The target is an Rrf2 family transcriptional regulator, or possibly one domain of it, from a bacterium of candidate division Zixibacteria.

Target sequence: MQISRKADYALRAITFLVNQPENKRSSISEIAESEGIPRDFLAKILKELCRTGFLKSFQGVTGGYQLAKDKSQISFLNVIEAMQGEVKVNMCVDDNGGCQCNHRISCTMLPFWKKIQKNVVRDLSEVTFDDPKFIRK

The binder is a 94-residue minibinder with this starting sequence: GVTARDFYELARELLYAMGNEEALEELEEAFQANADGDFNRQFDAILIVLEKFLSEEDRDELYDSIADYDIGDADKLYKLFKKFVKKKKKKAAQ

Co-folded model of the target and the binder:
Amino acid sequence: MQISRKADYALRAITFLVNQPENKRSSISEIAESEGIPRDFLAKILKELCRTGFLKSFQGVTGGYQLAKDKSQISFLNVIEAMQGEVKVNMCVDDNGGCQCNHRISCTMLPFWKKIQKNVVRDLSEVTFDDPKFIRK
Amino acid sequence: GVTARDFYELARELLYAMGNEEALEELEEAFQANADGDFNRQFDAILIVLEKFLSEEDRDELYDSIADYDIGDADKLYKLFKKFVKKKKKKAAQ
């Protein structure tokens, strides 16, 4: 399974925000410094997270970012797919790239990869940001 | 395998070619400060230093080249980063 750098940074940014007081507006610099992410790279990611409905932004000197959804409504799968597209465990389950081996029609492994794919997608969808394990001390 | 030190050496080559001694010193400090971190933490520390000293255009080019690729594929990242560094070293030499 492949997790892009963009998706990884997005997951870290949301993890930071779920640990803030509900009404706090967090600046780009604050998030970048806490999570160790390049500021300008993070700015692009936060903009996309706003466009896709995970965050809302506020302008001005008292501005910043907040979650736009309840943390129980945000899953790892939601965030990853918003940043990089559909999760695929390998090329065999990718409808666009498909199997690259000689056993395409008679492939005995493909049913096992499809089952693994389904389980991975389910597991990612069940991890939501309201899990107490995301609370930092 | 490819390590965070391999990326450090590429970044050092670029900053050296740009003639920026402050950037070289900051790169060394950031890399040493994150020596106990995993690969991605060390790589992120290198990116943060480069962000301070690259132009906005060069930063955008770098981020676009690495944004969509698997964070666990150090070999792919190294090839992309090496290509970027080679291009910018030639620009700096002119």

The site has two parts. One is the target's N-terminal segment, Q2 to S4, with the helix that follows and carries R5, K6, D8, Y9 and R12. The other runs from the G36–P38 loop into a helix bearing D40, F41 and K44. The binder meets them with helices 3 and 4 and the loop after helix 4. All structures and binding effects described here are computed predictions, with no experimental measurements behind them.

## Trial 1: D44H + D60M

D44H + D60M ranks far worse than the starting design. In binder helix 3, D44 forms salt bridges with target R5 and R12, and hydrogen-bonds to and rests against target Y9. In helix 4, D60 pairs with target K44. The variant cannot be placed on the target with confidence. Removing two carboxylates from a basic surface is a plausible cause, though the swaps cannot be judged separately.

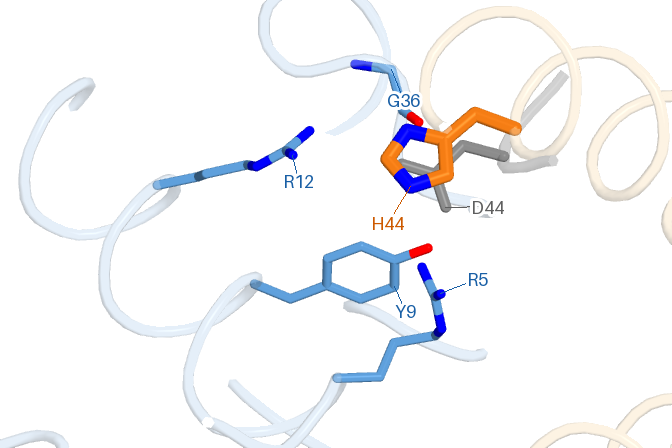
D44H beside target R5, Y9 and R12, with the old side chain gray, the new one orange and target residues blue. Only one of the repeated predictions is pictured each time, with dashes for its possible hydrogen bonds; the text follows the consensus of the predictions, so the two can differ.

## Trial 2: Y63A + I71R

Y63A + I71R comes out far behind the start in the prediction. Binder Y63, in helix 4, lies against target P38, D40 and F41. Binder I71, in the loop, makes a backbone hydrogen bond with target I3 and touches R5 and D8. No reliable complex emerges. Alanine gives up a broad ring surface, while arginine would bring positive charge near target R5, and either could be costly.

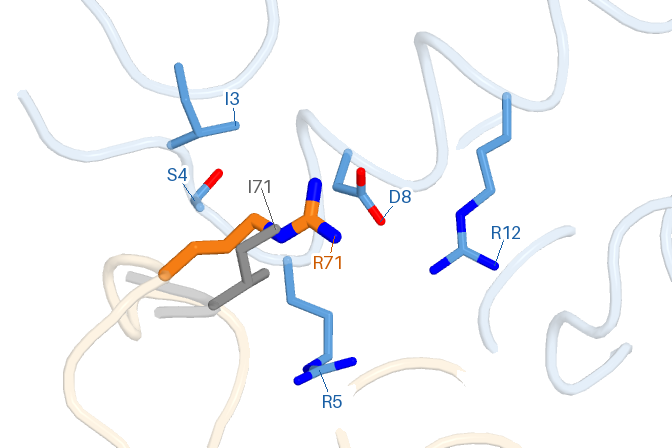
I71R near target I3, R5, D8 and R12, with the variant laid onto the earlier design's pose.

## Trial 3: Y63R + I71M

Y63R + I71M is predicted to be strongly deleterious. The binding mode is again uncertain, so the new side chains have no dependable contacts to read. Methionine keeps binder position 71 nonpolar but lacks isoleucine's branched shape, and arginine replaces the ring on target F41 with a flexible, charged chain. Side-chain bulk alone appears insufficient at one or both positions.

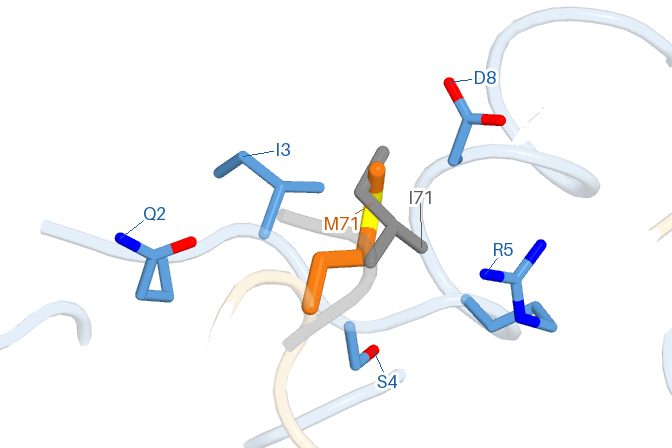
I71M with target residues Q2 to R5 and D8.

## Trial 4: D60E + Y69F

D60E + Y69F scores below the starting design. Binder E60 keeps the salt bridge to target K44 and adds some packing against it. In the binder's loop, F69 makes the same backbone hydrogen bond to target R5 as Y69. The contacts do not explain the decline, which could come from the longer acid or the missing hydroxyl.

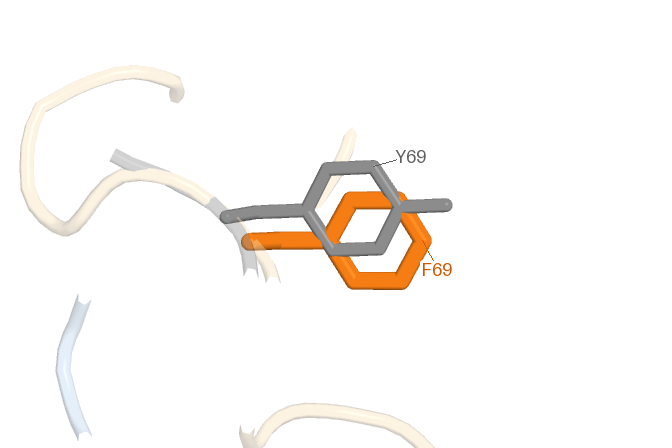
Y69F, with no target residue close enough to be drawn.

## Trial 5: E51H + A67E

With E51H + A67E, the design is expected to be a much weaker binder. E51, in binder helix 3, touches target P38 to D40 and hydrogen-bonds to the backbone of R39 and D40, although it lies near D40's like charge. Binder A67, in the loop, bonds through its backbone to target K6 and touches F41. The variant finds no trustworthy pose. Histidine may fit poorly, or glutamate may be unwelcome beside the target's aromatic ring.

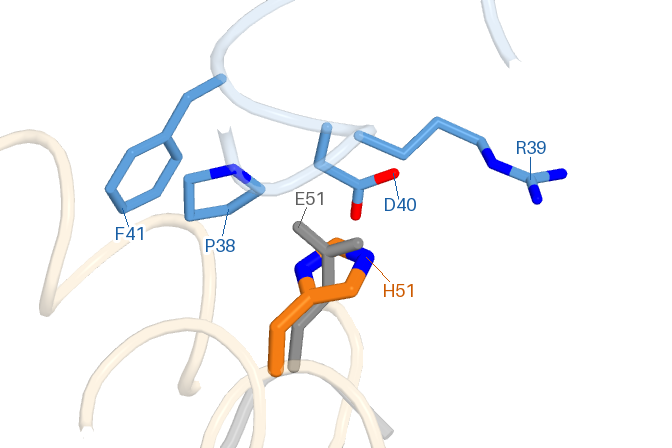
E51H next to target P38, R39, D40 and F41.

## Trial 6: D64S + A74P

D64S + A74P ranks far better than the start and becomes the running best. In binder helix 4, S64 gives up D64's salt bridge with target K44, leaving D60 as that lysine's partner. Position 74, in helix 5, has no steady target contact before or after. Meanwhile binder A67 gains a backbone hydrogen bond with target R5.

Proline restricts the backbone and might help set the nearby loop against the target. That is an inference, and either swap could be responsible, but the salt bridge from position 64 is dispensable in this pairing.

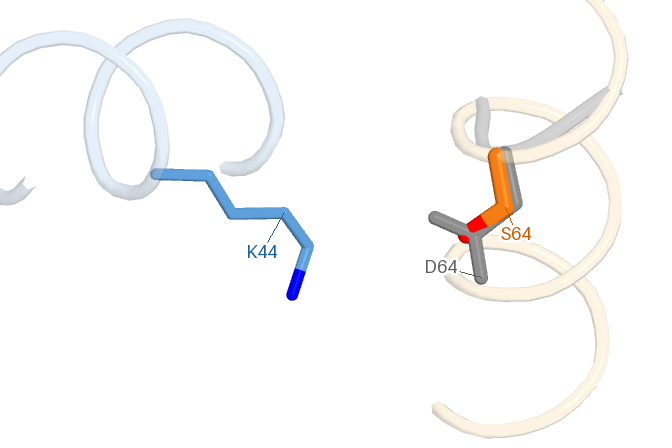
D64S and target K44.

## Trial 7: D68Q + I71F

D68Q + I71F falls far behind the running best in the prediction. Both swaps lie in the binder's loop, where D68 forms a salt bridge with target K6 and I71 sits against target I3, R5 and D8. The model no longer settles on a convincing complex. Glutamine cannot supply the negative charge, and a phenyl ring may be too large for isoleucine's place.

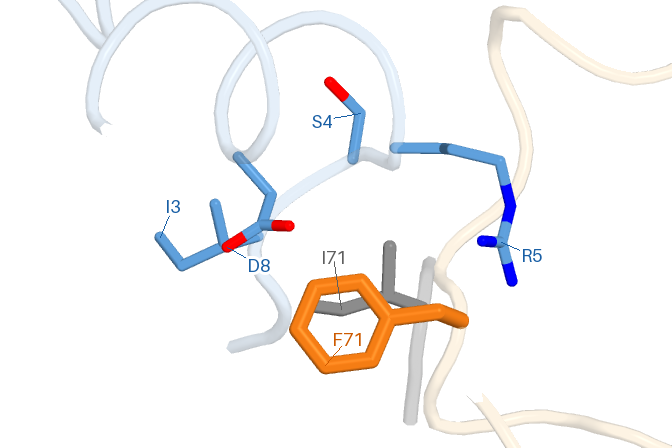
I71F alongside target I3, S4, R5 and D8.

## Trial 8: D44W + Y63D

D44W + Y63D scores far below the running best. Tryptophan removes the binder carboxylate shared by target R5 and R12, and aspartate replaces the binder ring that lies on target D40 and F41. How the variant would dock is unclear. Both swaps look chemically mismatched: a large neutral ring faces two arginines, and an acid faces another acid and a hydrophobic ring.

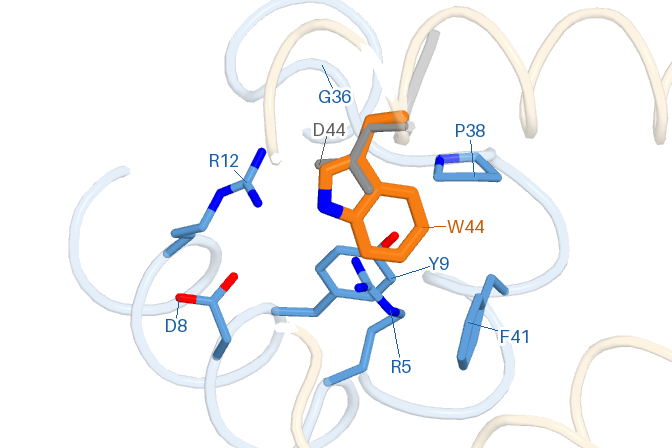
D44W among target R5, Y9, R12, P38 and F41, with the variant superimposed on the earlier design's pose.

## Trial 9: L47Y + D60Y

For L47Y + D60Y, the predicted effect is strongly deleterious. L47, in binder helix 3, rests on target P38, and binder D60 pairs with target K44. With two tyrosines, no well-defined arrangement is found. Crowding near the target's proline is one possible reason, and the loss of the lysine's acidic partner is another.

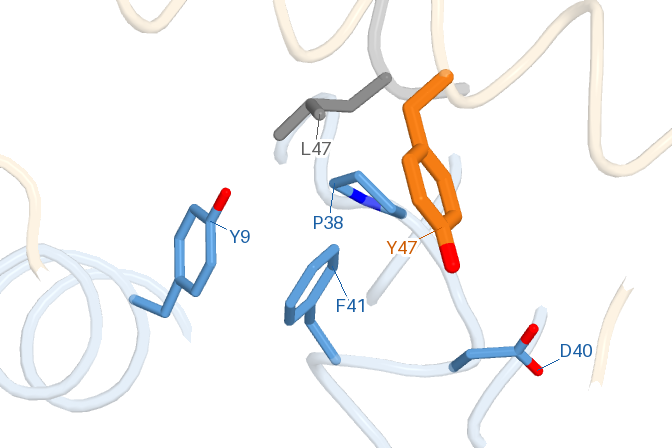
L47Y near target Y9, P38, D40 and F41.

## Trial 10: A67I

A67I comes out ahead in the prediction and becomes the running best. Binder I67 keeps the backbone hydrogen bonds to target R5 and K6. Whereas alanine touches target F41, isoleucine packs against R5, K6 and Y9. Helix 4 adjusts too: binder R59, L62 and Y63 gain packing on target D40, F41 and K44 respectively, while Y63 leaves D40 and I66 leaves R5.

This single swap earns the credit. Arginine and lysine have hydrocarbon stems beneath their charged tips, and with the tyrosine ring they probably offer a nonpolar surface that alanine is too small to cover.

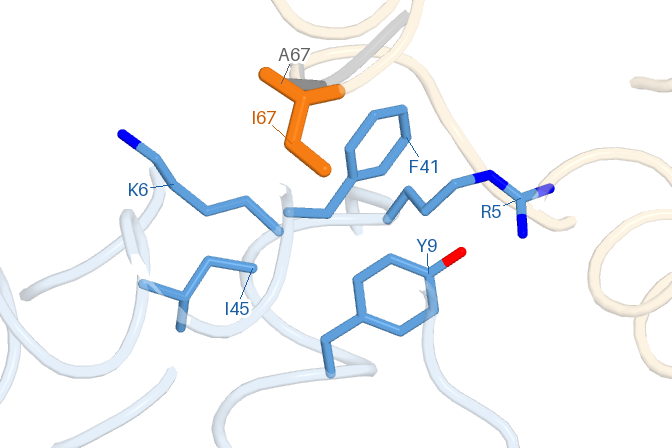
A67I amid target R5, K6, Y9, F41 and I45.

## Trial 11: E51T + Y69V

E51T + Y69V is predicted to be beneficial and takes over as the running best. Binder T51 touches target F41, giving up glutamate's packing on P38 and R39 and its hydrogen bonds to the target backbone. It also removes the like charge beside target D40. Binder V69 preserves the backbone bond to target R5, and binder Y63 now reaches target I45.

Relief of repulsion may outweigh the lost hydrogen bonds. Valine, which favors an extended backbone, may also suit the loop. Neither contribution is isolated.

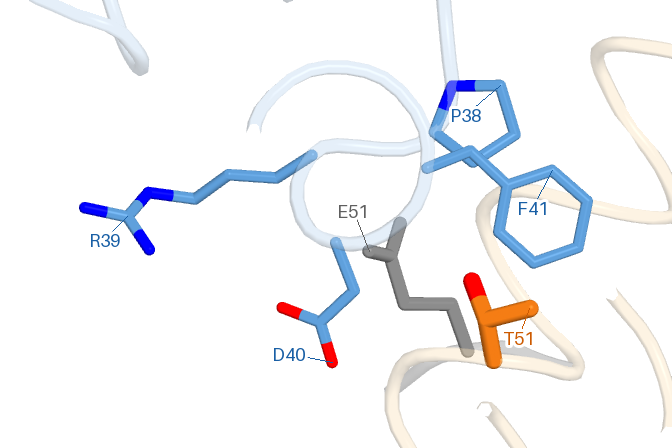
E51T with target P38, R39, D40 and F41.

## Trial 12: D60S + E61D

D60S + E61D ranks about level with the running best and is not kept. Binder S60 only grazes target K44, so the salt bridge is gone, and position 61 in helix 4 has no lasting target contact with either acid. The bridge seems to contribute little here, perhaps because water competes for both charges.

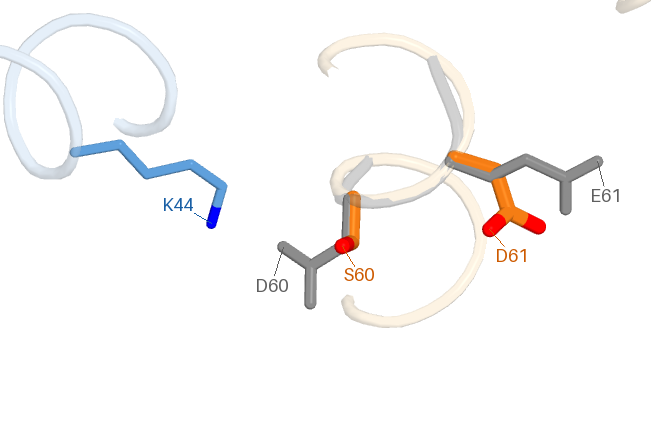
D60S + E61D with target K44.

## Trial 13: F43Y + Y63R

F43Y + Y63R ranks far worse than the running best. In binder helix 3, Y43 lies against target R5 as F43 does. Binder R63 still touches target F41 and K44, but loses I45 and places its positive charge near K44. Binder L62 also loses target F41, and packing on target R5 is lost by binder I67 and gained by L77. Repulsion and poorer nonpolar coverage make arginine the likelier cause, although the added hydroxyl at 43 cannot be excluded.

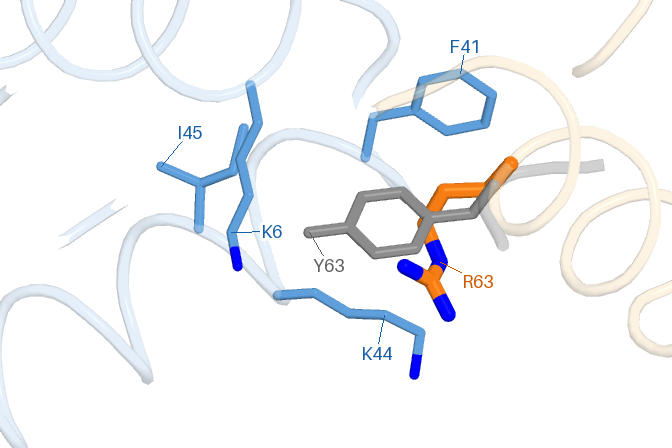
Y63R facing target K6, F41, K44 and I45.

## Trial 14: Y63F

Y63F is predicted to be neutral, and the running best stands. Binder F63 covers the same target residues as tyrosine: F41, K44 and I45. The hydroxyl therefore appears unnecessary, which suggests that the ring does the work.

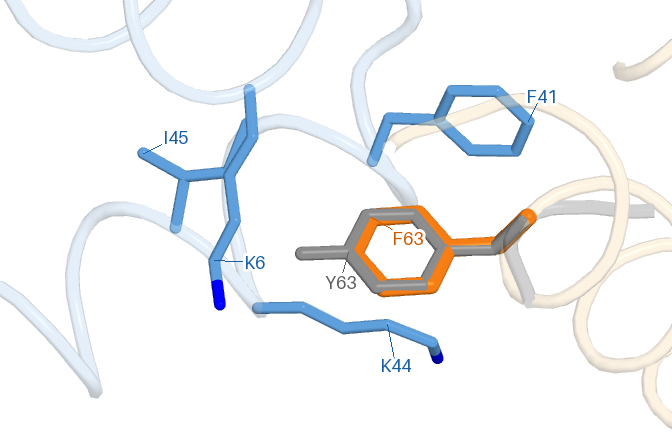
Y63F against target K6, F41, K44 and I45.

## Trial 15: I48L + D60N

I48L + D60N scores about the same as the running best and is not carried forward. In binder helix 3, L48 keeps contact with target G36 and P38 but loses I37. Binder N60 trades the salt bridge to target K44 for a hydrogen bond. Binder T51 gains target P38, while binder D44, Y63 and I66 lose packing on target Y9, I45 and F41 respectively. These small losses appear tolerable, and position 60 again manages without a charge.

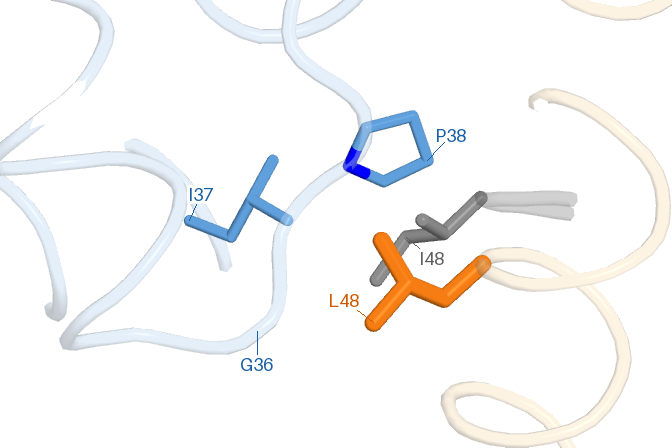
I48L beside target G36, I37 and P38.

## Trial 16: Y63W

Y63W comes out roughly even in the prediction, so tyrosine stays. Binder W63 retains target F41, K44 and I45 and extends to K6, while binder I66 loses its contact with F41. The larger ring seems to fit, but may simply redistribute the packing.

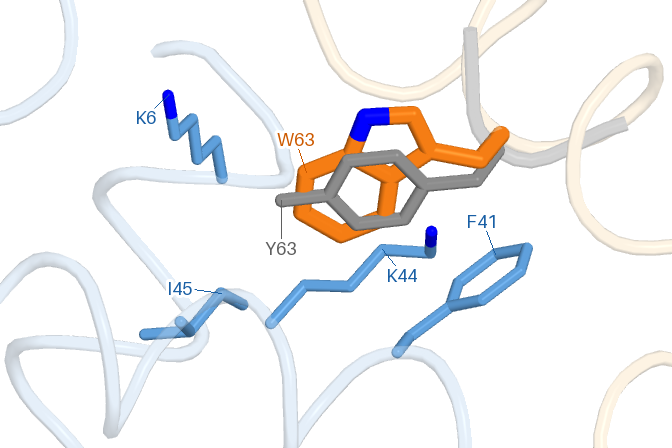
Y63W with target K6, F41, K44 and I45.

## Trial 17: I48Q

I48Q leaves the ranking essentially unchanged and is not adopted. Binder Q48 lies along target G36, I37 and P38, just as isoleucine does. Its methylene groups can presumably supply the contact, so this position need not be wholly nonpolar.

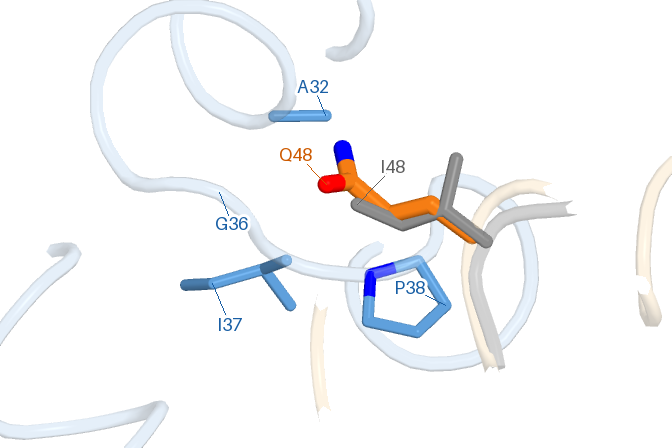
I48Q near target A32, G36, I37 and P38.

## The final design

The best design overall is that of trial 11, carrying E51T + D64S + A67I + Y69V + A74P. It ranks far better than the start, and its interface is modelled with confidence.

Final sequence: GVTARDFYELARELLYAMGNEEALEELEEAFQANADGDFNRQFDAILIVLTKFLSEEDRDELYSSIIDVDIGDPDKLYKLFKKFVKKKKKKAAQ

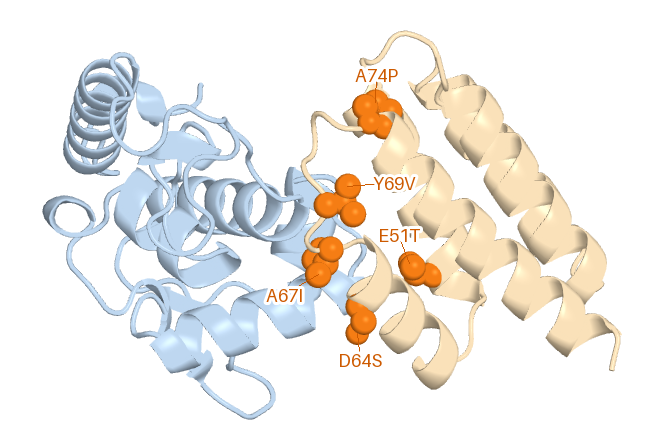
The final complex, with the target pale blue, the binder pale orange and side chains that differ from the start as orange spheres.

## What this target wants

At the target's N-terminal end, the predictions favor a binder loop that pairs backbone to backbone with I3, R5 and K6, through binder positions 67, 69 and 71. Isoleucine is preferred to alanine at 67, where it covers target R5, K6 and Y9. The favored design also keeps binder D44 between target R5 and R12, N40 and F43 against R5, and I71 in the loop. Every variant altering 44 or 71 fares far worse, though always with a second swap present.

Around target F41, the predictions favor nonpolar packing from binder L47, L62, I66 and an aromatic residue at 63, where tyrosine, phenylalanine and tryptophan serve about equally. A small neutral threonine at 51 is favored together with V69, as is S64 together with P74. Binder R59 pairs with target D40 but is untested. Position 48 accepts leucine or glutamine, and 60 appears to accept serine or asparagine, so salt bridges to target K44 look optional.

The predictions argue against losing the acid at 44 or the ring at 63, against bulkier or charged residues at 71, and against placing like charges beside target D40 or K44. These cautions rest on paired swaps and remain inferences.